# Side-chain changes in a minibinder against a Rhodococcus topoisomerase

The site on the target, DNA topoisomerase (ATP-hydrolyzing) from Rhodococcus, poses a problem of mixed chemistry. Its helices expose nonpolar side chains among acidic and basic ones, so a binder has to cover the first kind while leaving the others with water or a polar partner. The binder here is a helical protein of 72 residues. All structures and outcomes are computed, and none has been measured.

Target sequence: MQNPEVTSRLAALDAVLWAIDNRHELDDLALASANEAELVAELQRLHGFTDEQCGFVVTSSARVLTQQYRNKIAAEREEALKDLRD

Starting binder: SKEEIEKAIEEAKLLIRVYGNAMNYIATHIKSAEKSGKLSEDWKEFLEWYYEIAKNAKAEAEERLKEAEEAS

Predicted structure:
């Protein structure tokens, strides 16, 4: 069995990076949604996000869009990938 | 209407589940990683920030559920 802690960490990091790198799509989906529940349901339908991943995506605010935060997330993801290979 | 109230209940339950699951993941991960000594400070700070946002969002959804149930 793969290390579930590392796999779960990668899933969360991928969701946050998706939200940063696809902010225009996220904003467009939100603007087309009647409410937060519709946004969550559409994200799960379109991207197959888990509940946990949706939680990270929809709570990602403008502060995480800065290069400083993206660099931190990308670095943590690279570390998690090294842990998965070990 | 009855249909609107039932929809509001189901929507609130979905959000409670989504944010609750995110909070549970974060709490479990921090506890496990601290015990093993494998939690970077940057990752911990990031997780705690998301936890606090999810906690507030879950509390709002719980308020919406309570309001919808009182209206039923």
């Amino acid at each position: 069995m793969q290390n579930p802690e590392v796999t779960s960490r990668l899933a969360a990091l991928d969701a946050v990076l998706w939200a940063i790198d696809n902010r225009h799509e996220l904003d467009d989906l939100a603007l087309a949604s009647a409410n937060e529940a519709e946004l969550v349901a559409e994200l799960q339908r379109l991207h197959g996000f888990t509940d946990e991943q949706c939680g990270f995506v929809v709570t990602s605010s403008a502060r995480v869009l800065t290069q400083q935060y993206r660099n931190k997330i990308a670095a943590e993801r690279e570390e998690a990938l090294k842990d998965l290979r070990d | 209407s009855k249909e609107e109230i039932e929809k509001a209940i189901e929507e609130a339950k979905l959000l409670i589940r989504v944010y609750g699951n995110a909070m549970n993941y974060i709490a479990t991960h921090i506890k496990s990683a601290e015990k093993s000594g494998k939690l970077s400070e940057d990752w911990k700070e990031f997780l705690e920030w998301y936890y606090e946002i999810a906690k507030n969002a879950k509390a709002e959804a719980e308020e919406r559920l309570k309001e919808a149930e009182e209206a039923s």

Each mutant is compared with the parent, the best design up to that point. Changes are carried forward only where stated.

## Helix 1 near target D51 and E36

The change V18->L lengthens a binder valine that rests against target D51 and C54. Predicted affinity falls sharply. The mutant cannot be placed reliably on the target, so its contacts are unknown, but the space may be too tight for leucine.

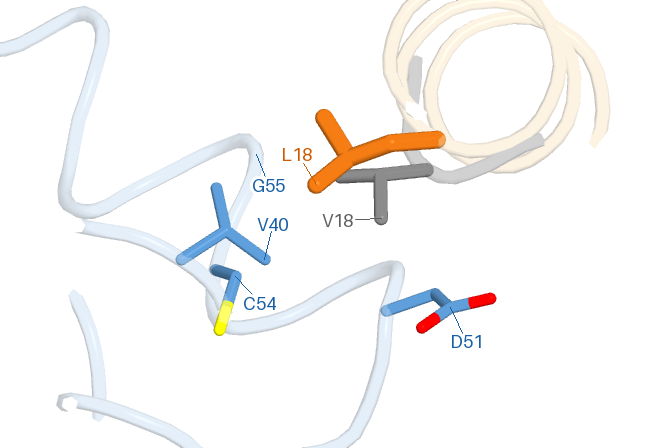
V18->L, with the old side chain in gray, the new one in orange, and target V40, D51, C54 and G55 in blue. Throughout, dashed lines are the polar contacts of just the one model drawn; the text counts only contacts that most of the models share.

In Y19->N, the outgoing tyrosine hydrogen-bonds to target E36 and lies against both E36 and V58. The change is computed to be strongly unfavorable, and no dependable complex emerges. Asparagine can form hydrogen bonds, but probably lacks the reach and packing surface of the ring.

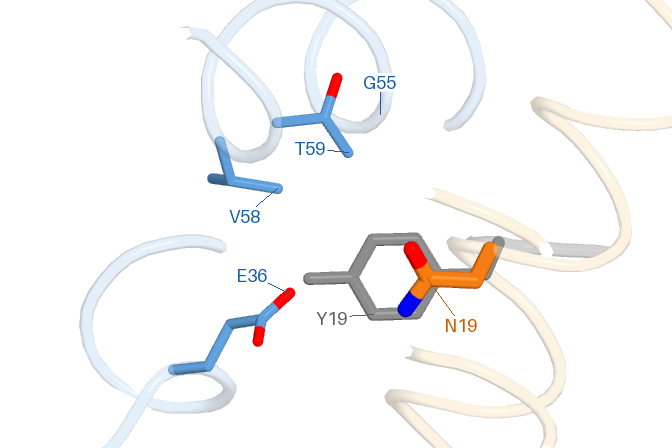
Y19->N beside target E36, G55, V58 and T59.

V18->I returns to the valine next to target D51 and C54. This mutant is expected to be a weaker binder, and its placement is uncertain. The loss is smaller than with leucine, perhaps because isoleucine adds the same bulk while keeping valine's branch near the backbone.

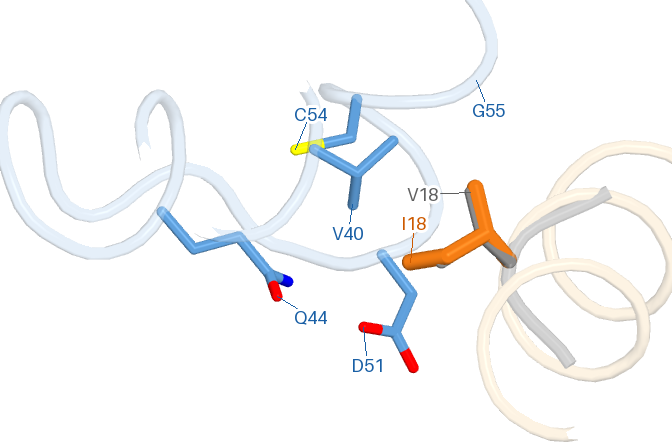
V18->I among target V40, Q44, D51, C54 and G55.

## Helix 2 along target F56 and I73

Y50->T replaces a tyrosine that touches target V16, F56, T59 and S60 and hydrogen-bonds to S60. Predicted affinity rises, and the mutant becomes the parent. T50 touches only target F56, which binder F46 now reaches as well. The smaller side chain may let the neighboring ring settle against the target.

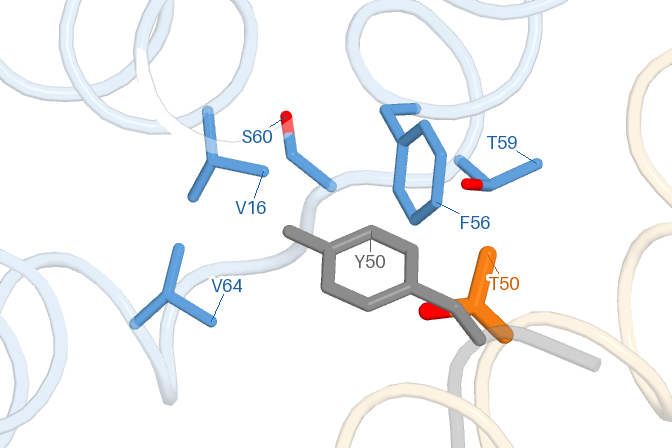
Y50->T with target V16, F56, T59, S60 and V64.

In this parent, binder W43 spans target A12, L13, I73 and E76. With W43->I, predicted affinity decreases greatly. Isoleucine meets only target K72 and I73. Binder S40 loses its hydrogen bond to target E76 and binder F46 leaves target Y69, although binder Y25 gains contact with target R9. The broad indole appears necessary to bridge the two stretches of target helix.

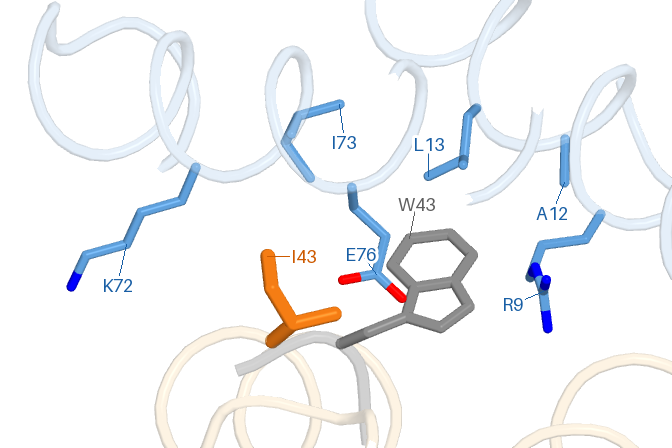
W43->I with target R9, A12, L13, K72, I73 and E76.

W43->L puts another aliphatic shape in place of the same bridging tryptophan. The result is expected to be a much weaker binder. Leucine retains only target E76, suggesting that hydrophobicity cannot replace the size and flat face of the ring.

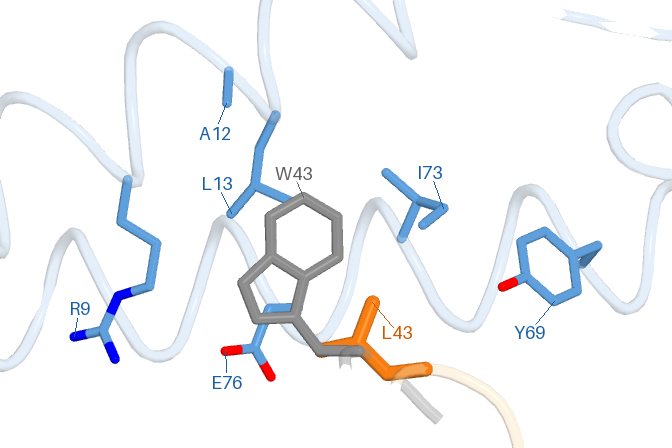
W43->L with target R9, A12, L13, Y69, I73 and E76.

## Polar and nonpolar contacts across both helices

N21->K/W43->E alters that tryptophan together with an asparagine that hydrogen-bonds to target D51 and touches target E52. The pair is computed to be highly unfavorable and yields no trustworthy complex. An acid near target E76, in place of the indole, is a plausible cause, but this mutant does not separate the changes.

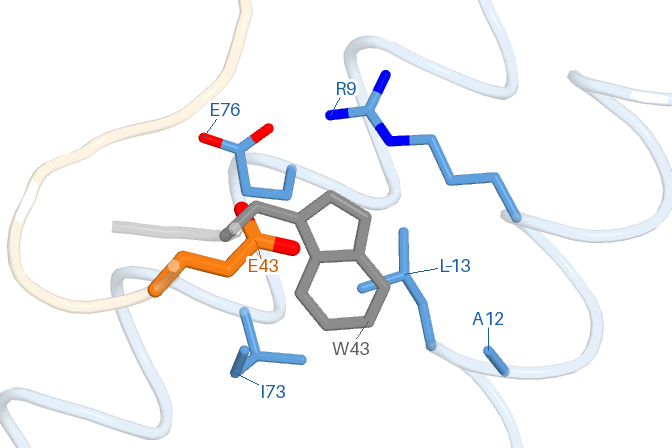
The W43->E change near target R9, A12, L13, I73 and E76.

L15->D/R17->K replaces a leucine lying on target E36 and A37, and an arginine salt-bridged to target D51. Predicted affinity falls steeply, leaving the binding geometry unresolved. Aspartate may be repelled by target E36, and lysine may reach target D51 less well, so either could contribute.

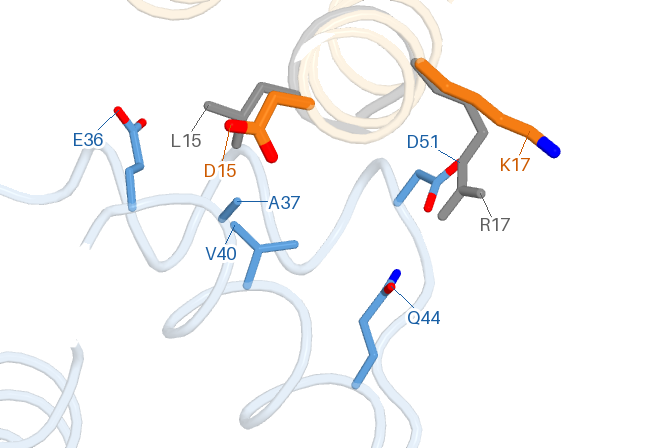
L15->D/R17->K superimposed on the parent's pose, with target E36, A37, V40, Q44 and D51.

F46->Y adds a hydroxyl to a ring surrounded by target V16, F56, V64 and Y69. Predicted affinity is essentially unchanged, and the parent keeps F46. Tyrosine trades target Y69 for I73 and holds the other contacts, so the site seems to accept either ring.

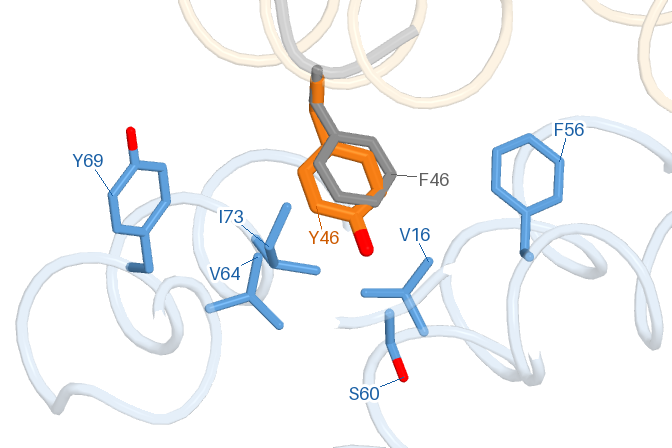
F46->Y among target V16, F56, S60, V64, Y69 and I73.

In A22->L/T50->Q, the alanine only grazes target E52 and G55, while the threonine sits against target F56. The pair is computed to be about neutral and is not retained. L22 covers target G55 and F56, and Q50 keeps target F56 while hydrogen-bonding to target T59. The added contacts do not explain the level result.

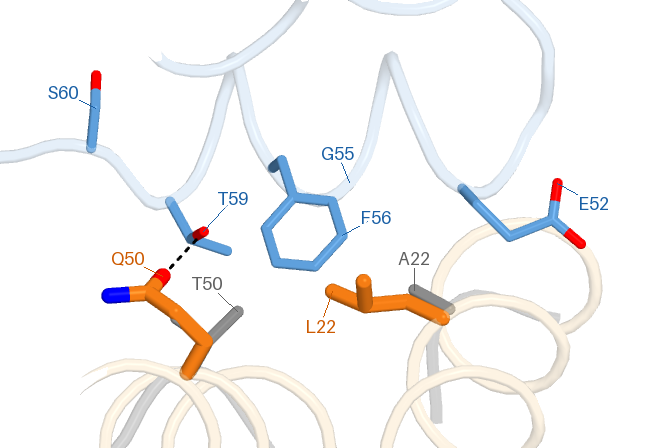
A22->L/T50->Q with target E52, G55, F56, T59 and S60.

N21->K alone changes the asparagine facing target D51 and E52. Predicted affinity stays about the same, and N21 remains. A salt bridge to target D51 replaces the hydrogen bond, apparently an even exchange. Binder A22 gains contact with target G55, while binder Y25 loses target E52. This tolerance points to W43->E as the main liability in the earlier pair.

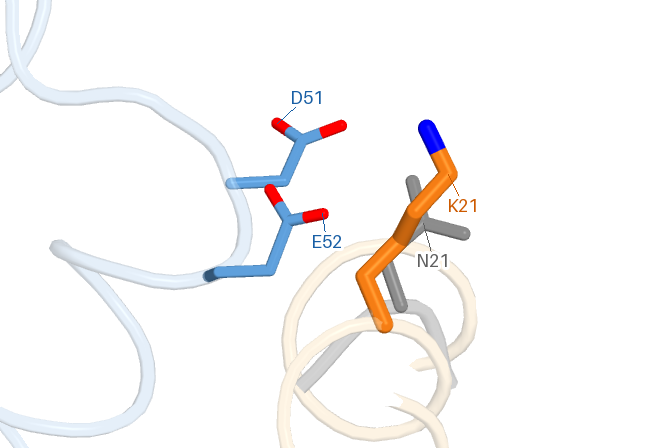
N21->K facing target D51 and E52.

L15->R places a positive charge where leucine covers target E36 and A37. A large decrease in predicted affinity follows, with no reliable placement of the binder. Even a charge complementary to target E36 fares poorly, which suggests that this position depends on nonpolar packing.

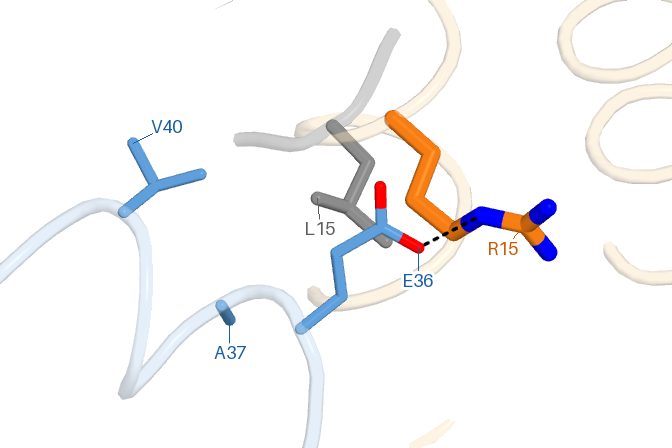
L15->R beside target E36, A37 and V40.

## Around target F56 and the flanking surfaces

A22->L, now on its own, enlarges the alanine that brushes target E52 and G55. The change is computed to be favorable and joins Y50->T in the parent. Leucine lies across target G55 and F56, probably filling space left by the glycine's lack of a side chain. By inference, T50->Q cancels this benefit when the two are combined.

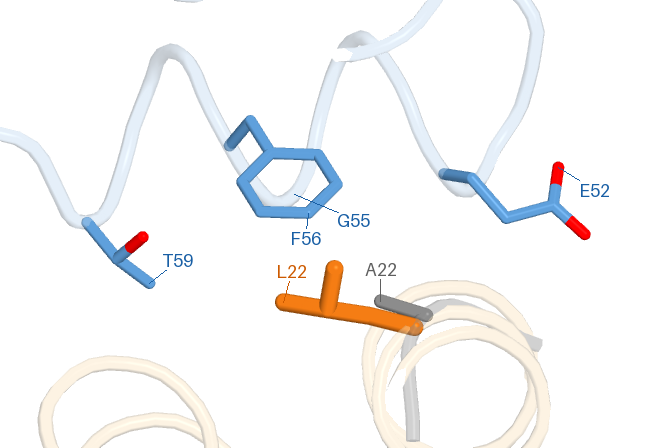
A22->L with target E52, G55, F56 and T59.

L14->M/I26->Y changes a leucine on target A37 and V40, and an isoleucine on target F56. The mutant is expected to be a far weaker binder. M14 keeps both contacts and adds target A41, and binder W43 picks up target A12, but Y26 makes no consistent contact. Lost packing against target F56 is a likely cause, though neither change is tested alone.

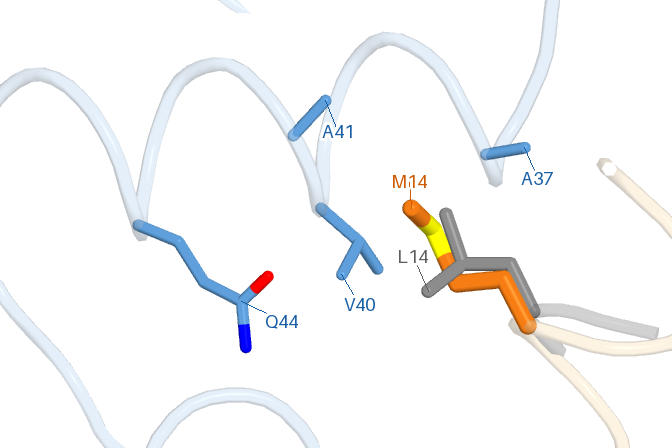
The L14->M change near target A37, V40, A41 and Q44.

Y25->W/W49->L replaces a tyrosine touching target S8, A12, E52 and F56, and a tryptophan touching target S61 and R63. Predicted affinity increases, and both changes pass into the parent. W25 hydrogen-bonds to target S8 and lies against target R9, A12, E52 and F56, while L49 keeps only target R63. The wider ring at 25 may fit better, but the gain belongs to the pair.

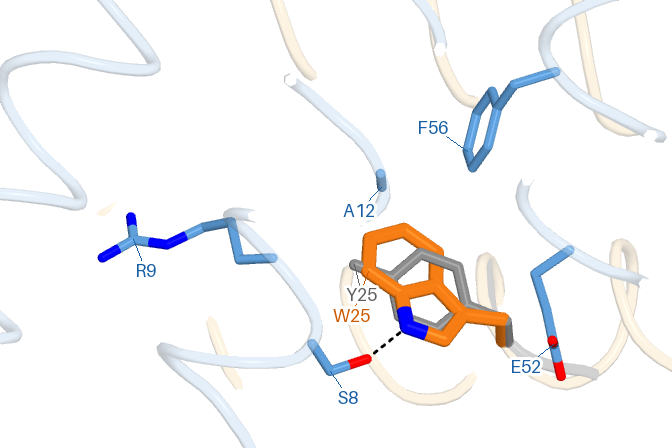
The Y25->W change among target S8, R9, A12, E52 and F56.

In V18->K/L49->Q, the valine contacts target D51 and the leucine contacts target R63. Predicted affinity falls by a wide margin. K18 touches target V40, forms a salt bridge with target D51 and hydrogen-bonds to target Q44. Q49 hydrogen-bonds to target R63, and binder F46 gains target I73. However, binder L14, R17 and N21 lose packing against target A37, D51 and E52, respectively. Lysine may wedge helix 1 away, consistent with the other enlargements at 18, although Q49 could also contribute.

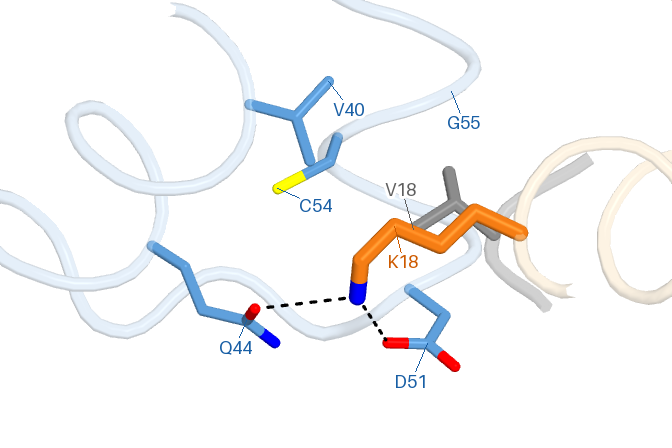
The V18->K change with target V40, Q44, D51, C54 and G55.

L47->Y substitutes a ring for a leucine adjoining target F56. It is computed to be very unfavorable. Tyrosine still meets target F56, but binder W25 loses target R9, so the extra bulk may disturb neighboring side chains.

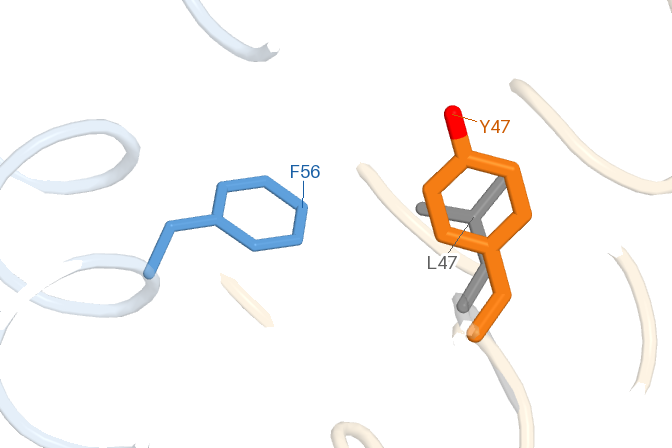
L47->Y next to target F56.

## The whole interface

The best design carries A22->L/Y25->W/W49->L/Y50->T. It is expected to be a much stronger binder than the start, and its interface is predicted with confidence.

Final binder: SKEEIEKAIEEAKLLIRVYGNLMNWIATHIKSAEKSGKLSEDWKEFLELTYEIAKNAKAEAEERLKEAEEAS

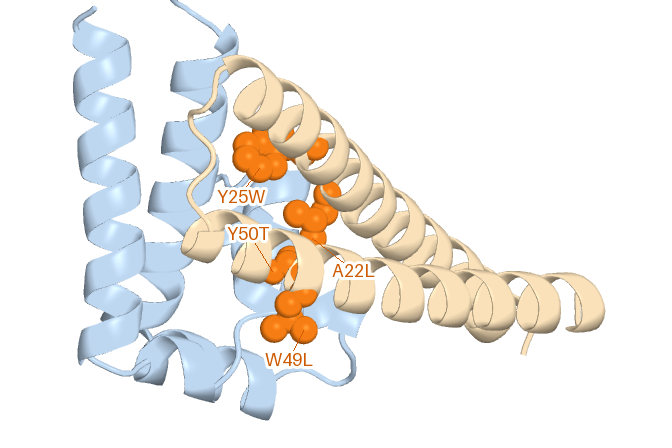
The final complex, with the target in pale blue, the binder in pale orange and the side chains that differ from the start as orange spheres.

The predictions favor a closely fitted, largely nonpolar cluster around target F56, made of binder L22, W25, I26, F46, L47 and T50. Leucine is preferred to alanine at 22, threonine to tyrosine at 50, and either phenylalanine or tyrosine serves at 46. W25 is supported only together with L49. On either side, the predictions favor tryptophan at 43 to span target L13 and I73, and on helix 1 a nonpolar L15, a compact V18 and a Y19 that reaches target E36. Binder R17 and N21 provide polar partners for target D51, with lysine tolerated at 21.

The predictions argue against charge at binder position 15, more bulk at 18 or 47, and removal of the rings at 19 or 43. Extra hydrogen bonds and salt bridges bring no computed gain by themselves, so fit and undisturbed neighboring contacts appear to matter more.